The target is the non-heme iron oxygenase ferredoxin subunit from a Gemmatimonadota bacterium.

Target sequence: MRLWRSSEVSRSRAAGSQSSRVRVASADEIPPDTLRAVATDVGPVVLVNLDGDIYALEDRCSHQDYPLSAGEVEDGEVECAFHGARFDVCTGRATQLPAVVPVRTFPVEVQGGEVFIRLD

Starting nanobody, numbered sequentially: QVQLVESGGGLVQAGGSLRLSCAASGFTGEILKMAWYRQAPGKEREWVAAINLILDKTRYADSVKGRFTISRDNAKNTVYLQMNSLKPEDTAVYYCNVLVLLPTGTVEDYWGQGTQVTVSA

This is the structural model for those sequences.
Amino acid sequence: MRLWRSSEVSRSRAAGSQSSRVRVASADEIPPDTLRAVATDVGPVVLVNLDGDIYALEDRCSHQDYPLSAGEVEDGEVECAFHGARFDVCTGRATQLPAVVPVRTFPVEVQGGEVFIRLD
Amino acid sequence: QVQLVESGGGLVQAGGSLRLSCAASGFTGEILKMAWYRQAPGKEREWVAAINLILDKTRYADSVKGRFTISRDNAKNTVYLQMNSLKPEDTAVYYCNVLVLLPTGTVEDYWGQGTQVTVSA
Repeated sequence: MRLWRSSEVSRSRAAGSQSSRVRVASADEIPPDTLRAVATDVGPVVLVNLDGDIYALEDRCSHQDYPLSAGEVEDGEVECAFHGARFDVCTGRATQLPAVVPVRTFPVEVQGGEVFIRLD
Repeated sequence: QVQLVESGGGLVQAGGSLRLSCAASGFTGEILKMAWYRQAPGKEREWVAAINLILDKTRYADSVKGRFTISRDNAKNTVYLQMNSLKPEDTAVYYCNVLVLLPTGTVEDYWGQGTQVTVSA
């Protein structure tokens, strides 16, 4: 995985806004209905482009520790490659056995063609 | 050292065909996906086709559906892009991208150097 270097992380000038928002990719790097793994300080995250909207989930299937980024997006769900578990892209909820525990999601902001996520 | 070697590019007339190859070597871990991207002069790199080696699923950009086929060699870490009915708009440098699950449990991607495809009218 390429590590993304944050060189011009948006500096907050707003009082009390201590965002852990990090830039993780350009939106152009994530084609529709695809997944892209990115490394973050809190662990691996997968970015998912669903019909032009970018979502972020922890890149680990809750059933097993395999990366969700190894899977595919279909019908608004991520299919885990190894055991057929599925998760709703928008919410992280487990939607197909053997998964029963949701995966963590992260808030996403796309600004100026750049993808930011909040890690806290 | 991970190496990706693209080959098969060249000059071809419109309507013709080329077959690109991407051979991956020198990695530890498991290859999860392989993909082709392309970049035409003055344009941004765009995704073309991908194969998920675990699920055995293929995907294509709309601009190439029906003309391009991605496939793999069952015995090797090699994928192919069969490009038929080529158009001048397909002129670009074609890049191989490989997604690997490392023994550490992290996922990393690697890029090849690219191979030039030129389609003349």

All structures and binding effects here are computed, not measured.

## Round 1

Problem: Does K33R, in CDR1, weaken or strengthen predicted binding?

Solution: It strengthens it, and R33 joins the working design. Like lysine, arginine hydrogen-bonds to the target's S69 and G71 backbone and forms a salt bridge with E72, though it stops packing on A70. Its broader charged tip may suit this site better. Binder Y37 and W47 also gain contacts with target P31 and T34, respectively.

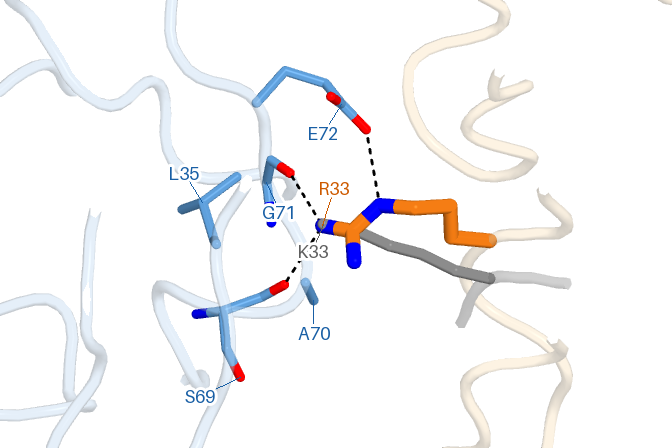
K33R near target S69, G71 and E72, with the old side chain gray, the new orange and target residues blue. Here and below, any dashes link polar atoms that lie close in one sampled model; some don't hold up in repeat predictions, and the text doesn't count them.

## Round 2

Problem: Does L55H, in CDR2, leave predicted binding intact?

Solution: No, it impairs it badly, so leucine stays. Leucine rests against target G71, E72, E79 and A81. The variant has no reliable pose, but a rigid, polar ring may fit that surface poorly.

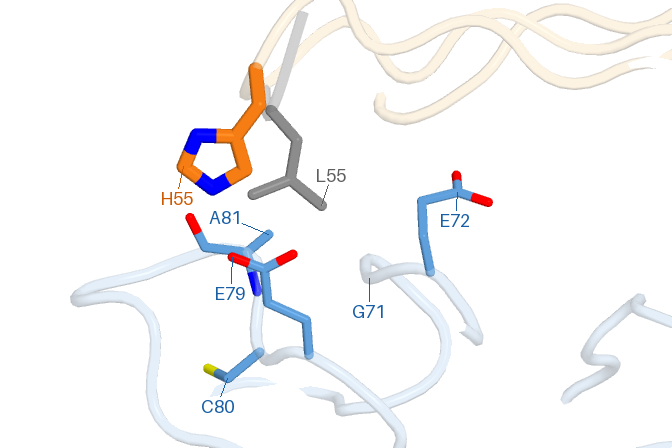
L55H laid onto the earlier pose, near target G71, E72, E79 and A81.

## Round 3

Problem: Would L99Y, in CDR3, be a gain or a loss?

Solution: A predicted loss, and it is dropped. Leucine only grazes the target's helical S69 and A70. Tyrosine may be too bulky here, though no dependable pose is available to show it.

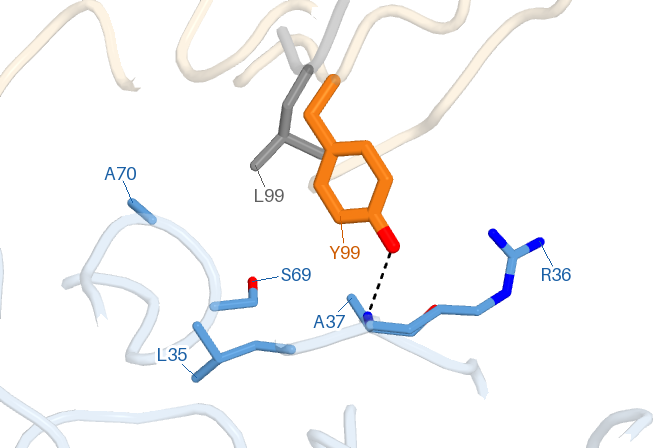
L99Y near target S69 and A70.

## Round 4

Problem: Should I expect L32V/V107T to bind better or worse than the working design?

Solution: Far better in the prediction, and both replacements are kept. In CDR1, valine packs on target A70 as leucine did. In CDR3, threonine keeps valine's contact with target P67 while its hydroxyl adds a hydrogen bond to S69. That bond is a plausible contributor, but neither replacement is tested alone.

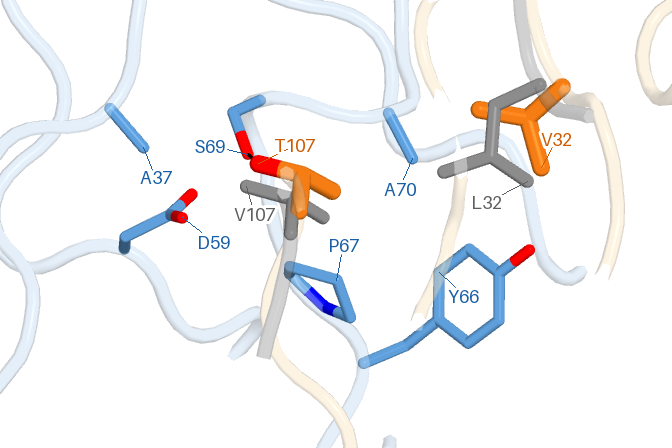
L32V/V107T near target P67, S69 and A70.

## Round 5

Problem: Does R59N/L101I weaken or strengthen modelled binding?

Solution: It weakens it sharply and is discarded. In CDR2, R59 bonds to the target's D33 backbone and pairs with E72, whereas the short, neutral asparagine hardly reaches E72. In CDR3, I101 retains leucine's contacts with target Y66 and P67, so losing arginine seems the likelier cause.

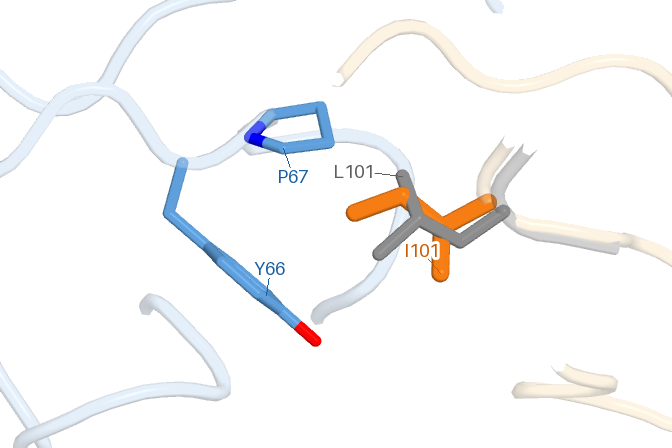
L101I beside target Y66 and P67.

## Round 6

Problem: Does predicted binding survive D109W, in CDR3?

Solution: No, it falls steeply, and aspartate stays. Tryptophan lies against target P31, T34, L35 and R36 and bonds to the L35 backbone, but sacrifices the salt bridge to R36. Binder W47 and R59 also lose packing. The added surface apparently cannot repay those losses.

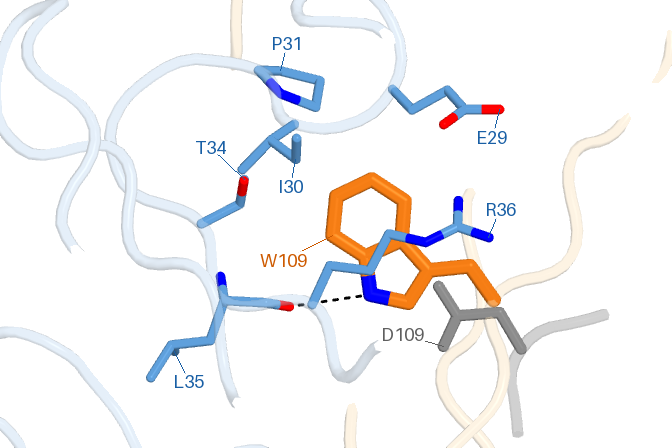
D109W near target P31, T34, L35 and R36.

## Round 7

Problem: Would R33K/K57R be a gain or a loss?

Solution: A predicted loss, so neither is kept. K33 preserves arginine's polar contacts, and R57, in CDR2, preserves lysine's salt bridges to target E74 and E79. Nearby packing rearranges without an obvious explanation for the drop, although round 1 also favors arginine at 33.

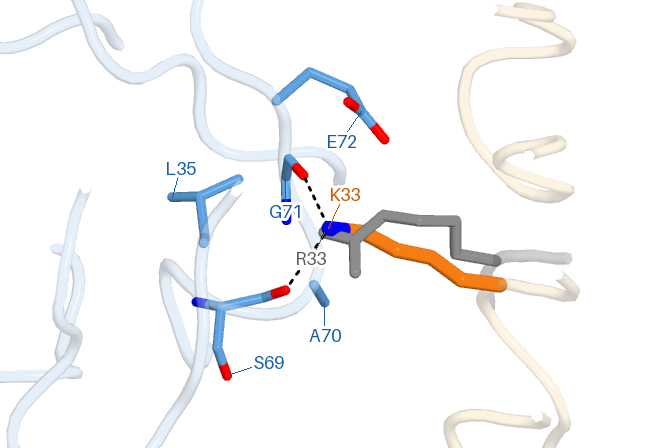
R33K near target S69, A70, G71 and E72.

## Round 8

Problem: Is R33I/L101I likely to bind better or worse than the working design?

Solution: Far worse by prediction, and it is set aside. No trustworthy pose emerges. Isoleucine cannot supply R33's side-chain bonds to target S69, G71 and E72, which probably matters, though I101 may share the blame.

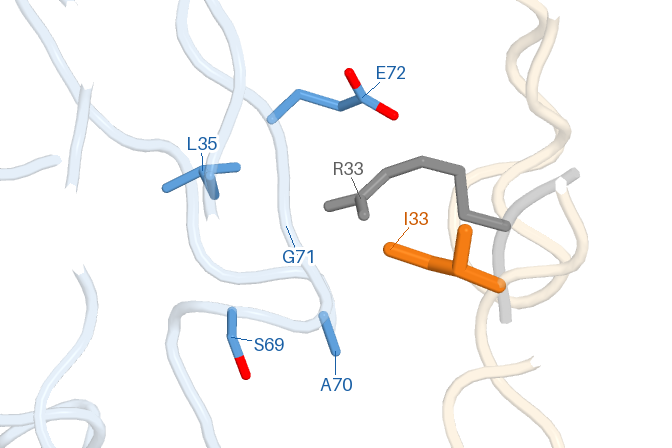
R33I near target S69, G71 and E72.

## Round 9

Problem: Does R33K/L55I weaken or strengthen computed binding?

Solution: It weakens it greatly, and the working design stands. Lysine again holds the polar contacts at 33. I55 touches target E72 and A81 but loses G71 and E79, while binder K57 loses its bridge to E79. Branching closer to the backbone may spoil the fit, compounding the return to lysine.

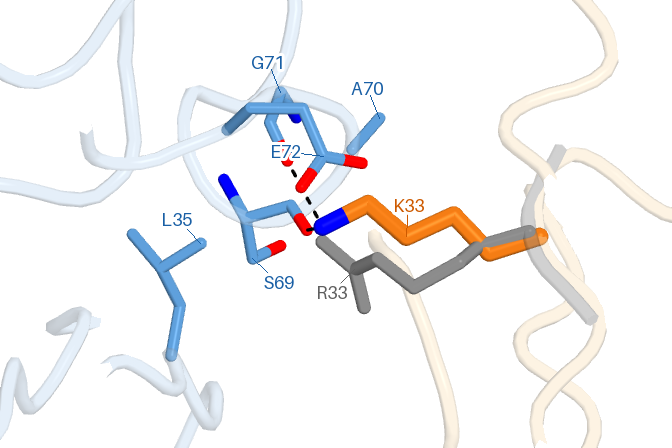
R33K beside target S69, G71 and E72.

## Round 10

Problem: Does N52F/D109E leave predicted binding intact?

Solution: No, it impairs it severely, so both are dropped. In CDR2, N52 hydrogen-bonds to target E72 and the A70 backbone, while phenylalanine only packs against G71 and E72. E109 keeps aspartate's charge yet scarcely meets target R36. The pose shifts and binder R33 loses its E72 bridge, suggesting that these contacts depend on precise geometry.

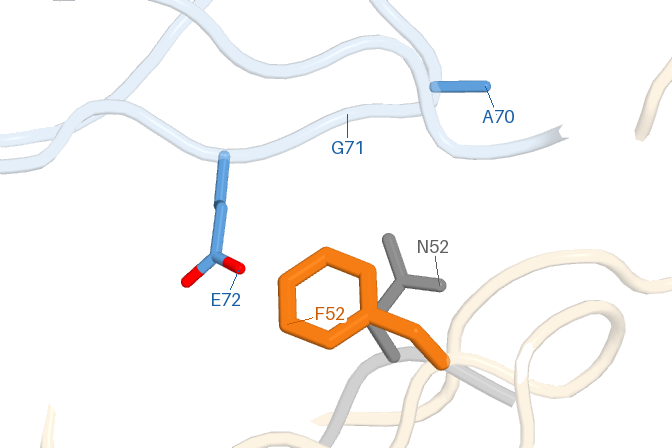
N52F near target A70, G71 and E72.

## Round 11

Problem: Would L55K/D109Y be a gain or a loss?

Solution: A large predicted loss, and neither carries forward. K55 gives up packing on target G71 and E72 and pairs with E79, but binder K57 loses that same partner. Y109, like tryptophan earlier, contacts target L35 and R36 without a salt bridge. Both may cost more than they add.

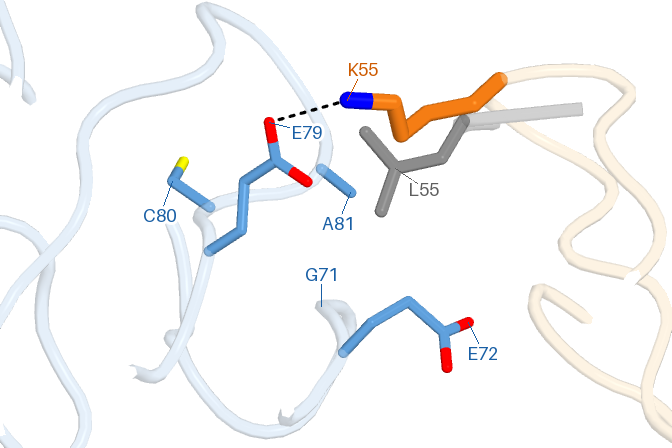
L55K near target G71, E72, E79 and A81.

## Round 12

Problem: Should I expect better or worse binding from R59L/T107V?

Solution: Worse in the model, so R59 and T107 remain. L59 still touches target E72 but loses the salt bridge and the D33 backbone bond. V107 still touches P67 but cannot bond to S69. Either polar loss could account for the decline.

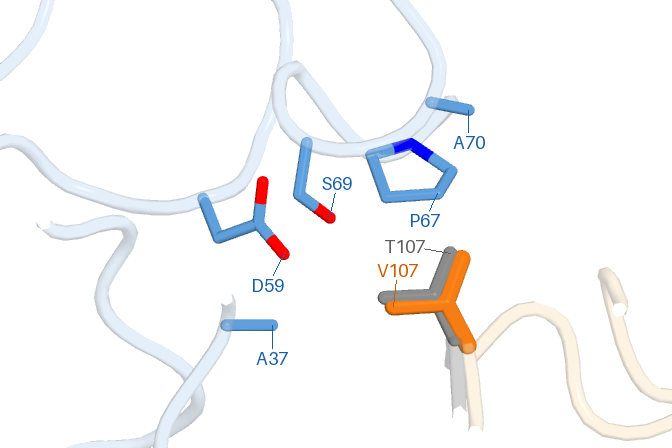
T107V near target P67 and S69.

## Round 13

Problem: Does G105I, in CDR3, weaken or strengthen predicted binding?

Solution: Neither; it is about steady, and glycine stays. Glycine just brushes target P67, while isoleucine reaches Y66 in the same loop. There seems to be room for a side chain, though this one brings no clear benefit.

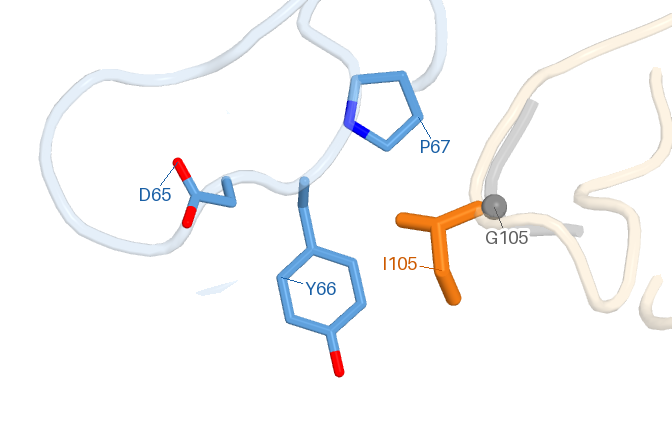
G105I near target Y66 and P67.

## Round 14

Problem: Does modelled binding hold up with V32L/I54E?

Solution: No, it drops heavily, and the pair is discarded. The pose is uncertain. Leucine at 32 already packed on target A70 in the starting design, so suspicion falls on CDR2's E54, which swaps a hydrophobic contact with target A81 for negative charge near an acidic patch.

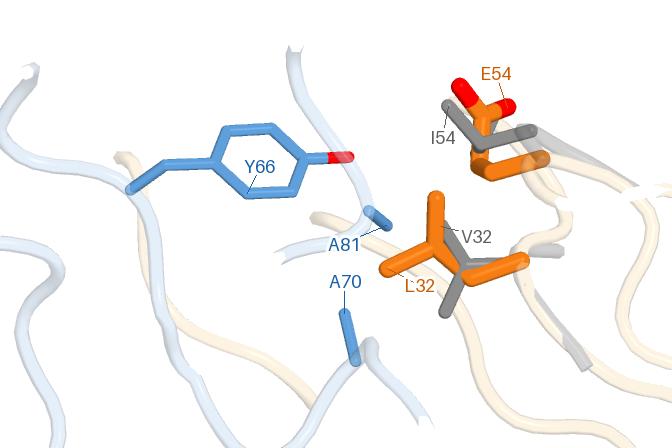
V32L/I54E near target A70 and A81.

## Round 15

Problem: Would R33H/R59M be a gain or a loss?

Solution: A large predicted loss, so both arginines stay. Each pairs with target E72 and bonds to the target's backbone. The variant yields no convincing pose, plausibly because neither mostly neutral histidine nor nonpolar methionine replaces that reach and charge.

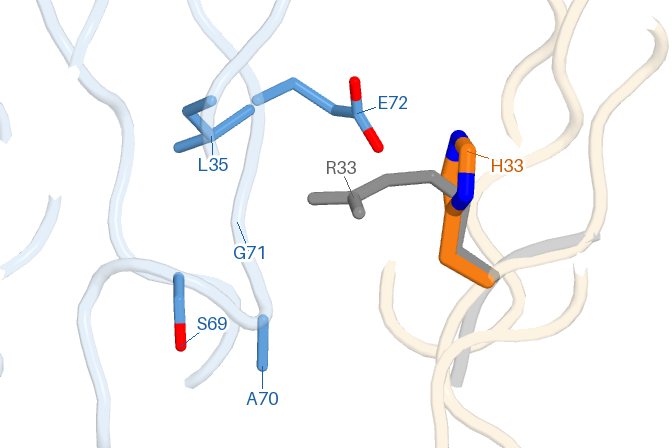
R33H laid onto the earlier pose, near target S69, G71 and E72.

## Round 16

Problem: Is T106L, in CDR3, expected to bind better or worse than the working design?

Solution: Neither; the prediction is about the same, and threonine stays. Leucine turns a glancing contact with target P44 into fuller packing, which appears to count for little here.

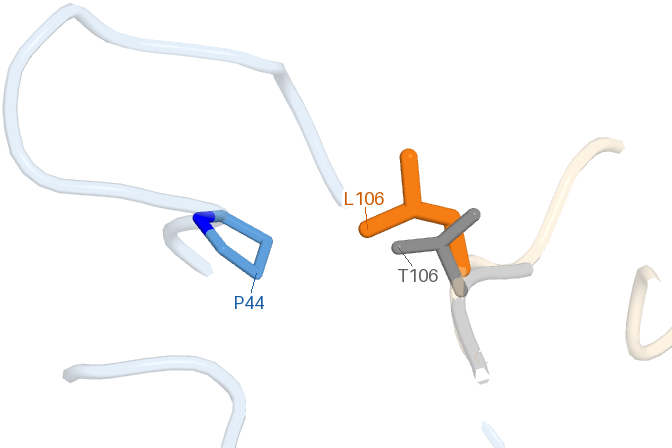
T106L beside target P44.

## Round 17

Problem: Does N52I/I54V weaken or strengthen predicted binding?

Solution: It weakens it greatly and is not kept. I52 lacks the amide that bonds to target A70 and E72, and the shorter V54 may reach A81 less well. Without a credible pose, both explanations are tentative.

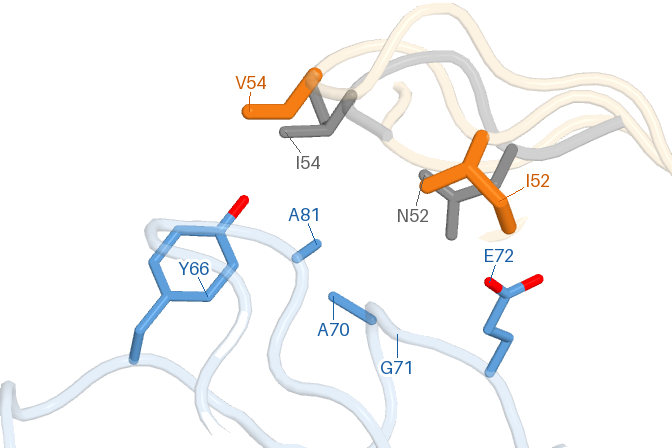
N52I/I54V near target A70, E72 and A81.

## Round 18

Problem: Does G29H/G105M leave predicted binding intact?

Solution: Yes, it improves it, and both are kept. Position 29, in CDR1, has no consistent target contact before or after. M105 packs on both target Y66 and P67, where isoleucine reached only Y66, and binder T106 and T107 settle against target P44 and S69, respectively. Methionine's flexible length may be responsible, though an indirect effect of H29 remains possible.

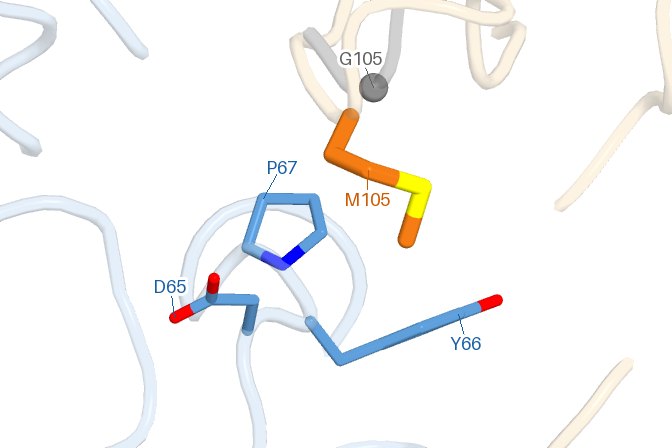
G105M near target Y66 and P67.

## What this target wants

The best design carries G29H/L32V/K33R/G105M/V107T. It has a confidently modelled interface and is predicted to bind far better than the start.

Final sequence: QVQLVESGGGLVQAGGSLRLSCAASGFTHEIVRMAWYRQAPGKEREWVAAINLILDKTRYADSVKGRFTISRDNAKNTVYLQMNSLKPEDTAVYYCNVLVLLPTMTTEDYWGQGTQVTVSA

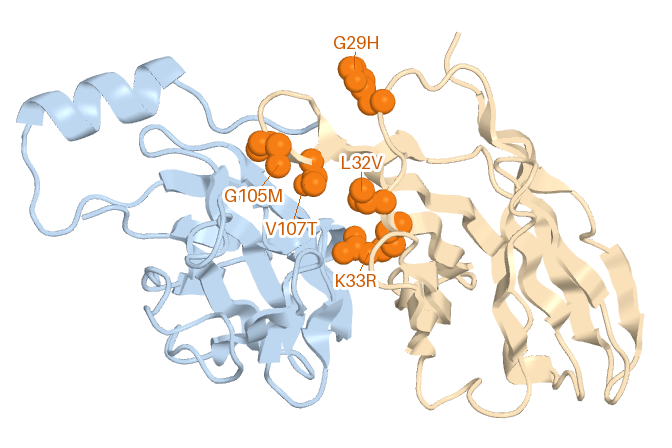
The final complex, with the target pale blue, the binder pale orange and side chains changed from the start as orange spheres.

The predictions favor charges matched to the target's strands: binder R33 and R59 for target E72, K57 for E74 and E79, and D109 for R36. They also favor small polar side chains placed for hydrogen bonding, with binder N52 meeting target A70 and E72, and T107 meeting S69.

Around these, the favored packing comes from moderately sized hydrophobic residues: binder V32 on target A70, I54 and L55 at A81, and L101 and M105 on the Y66–P67 loop. Binder positions 105 and 106 look the most tolerant.

The predictions argue against trading salt bridges or hydrogen bonds for bulk, placing aromatic rings at binder positions 55, 99 or 109, and assuming that similar side chains are interchangeable.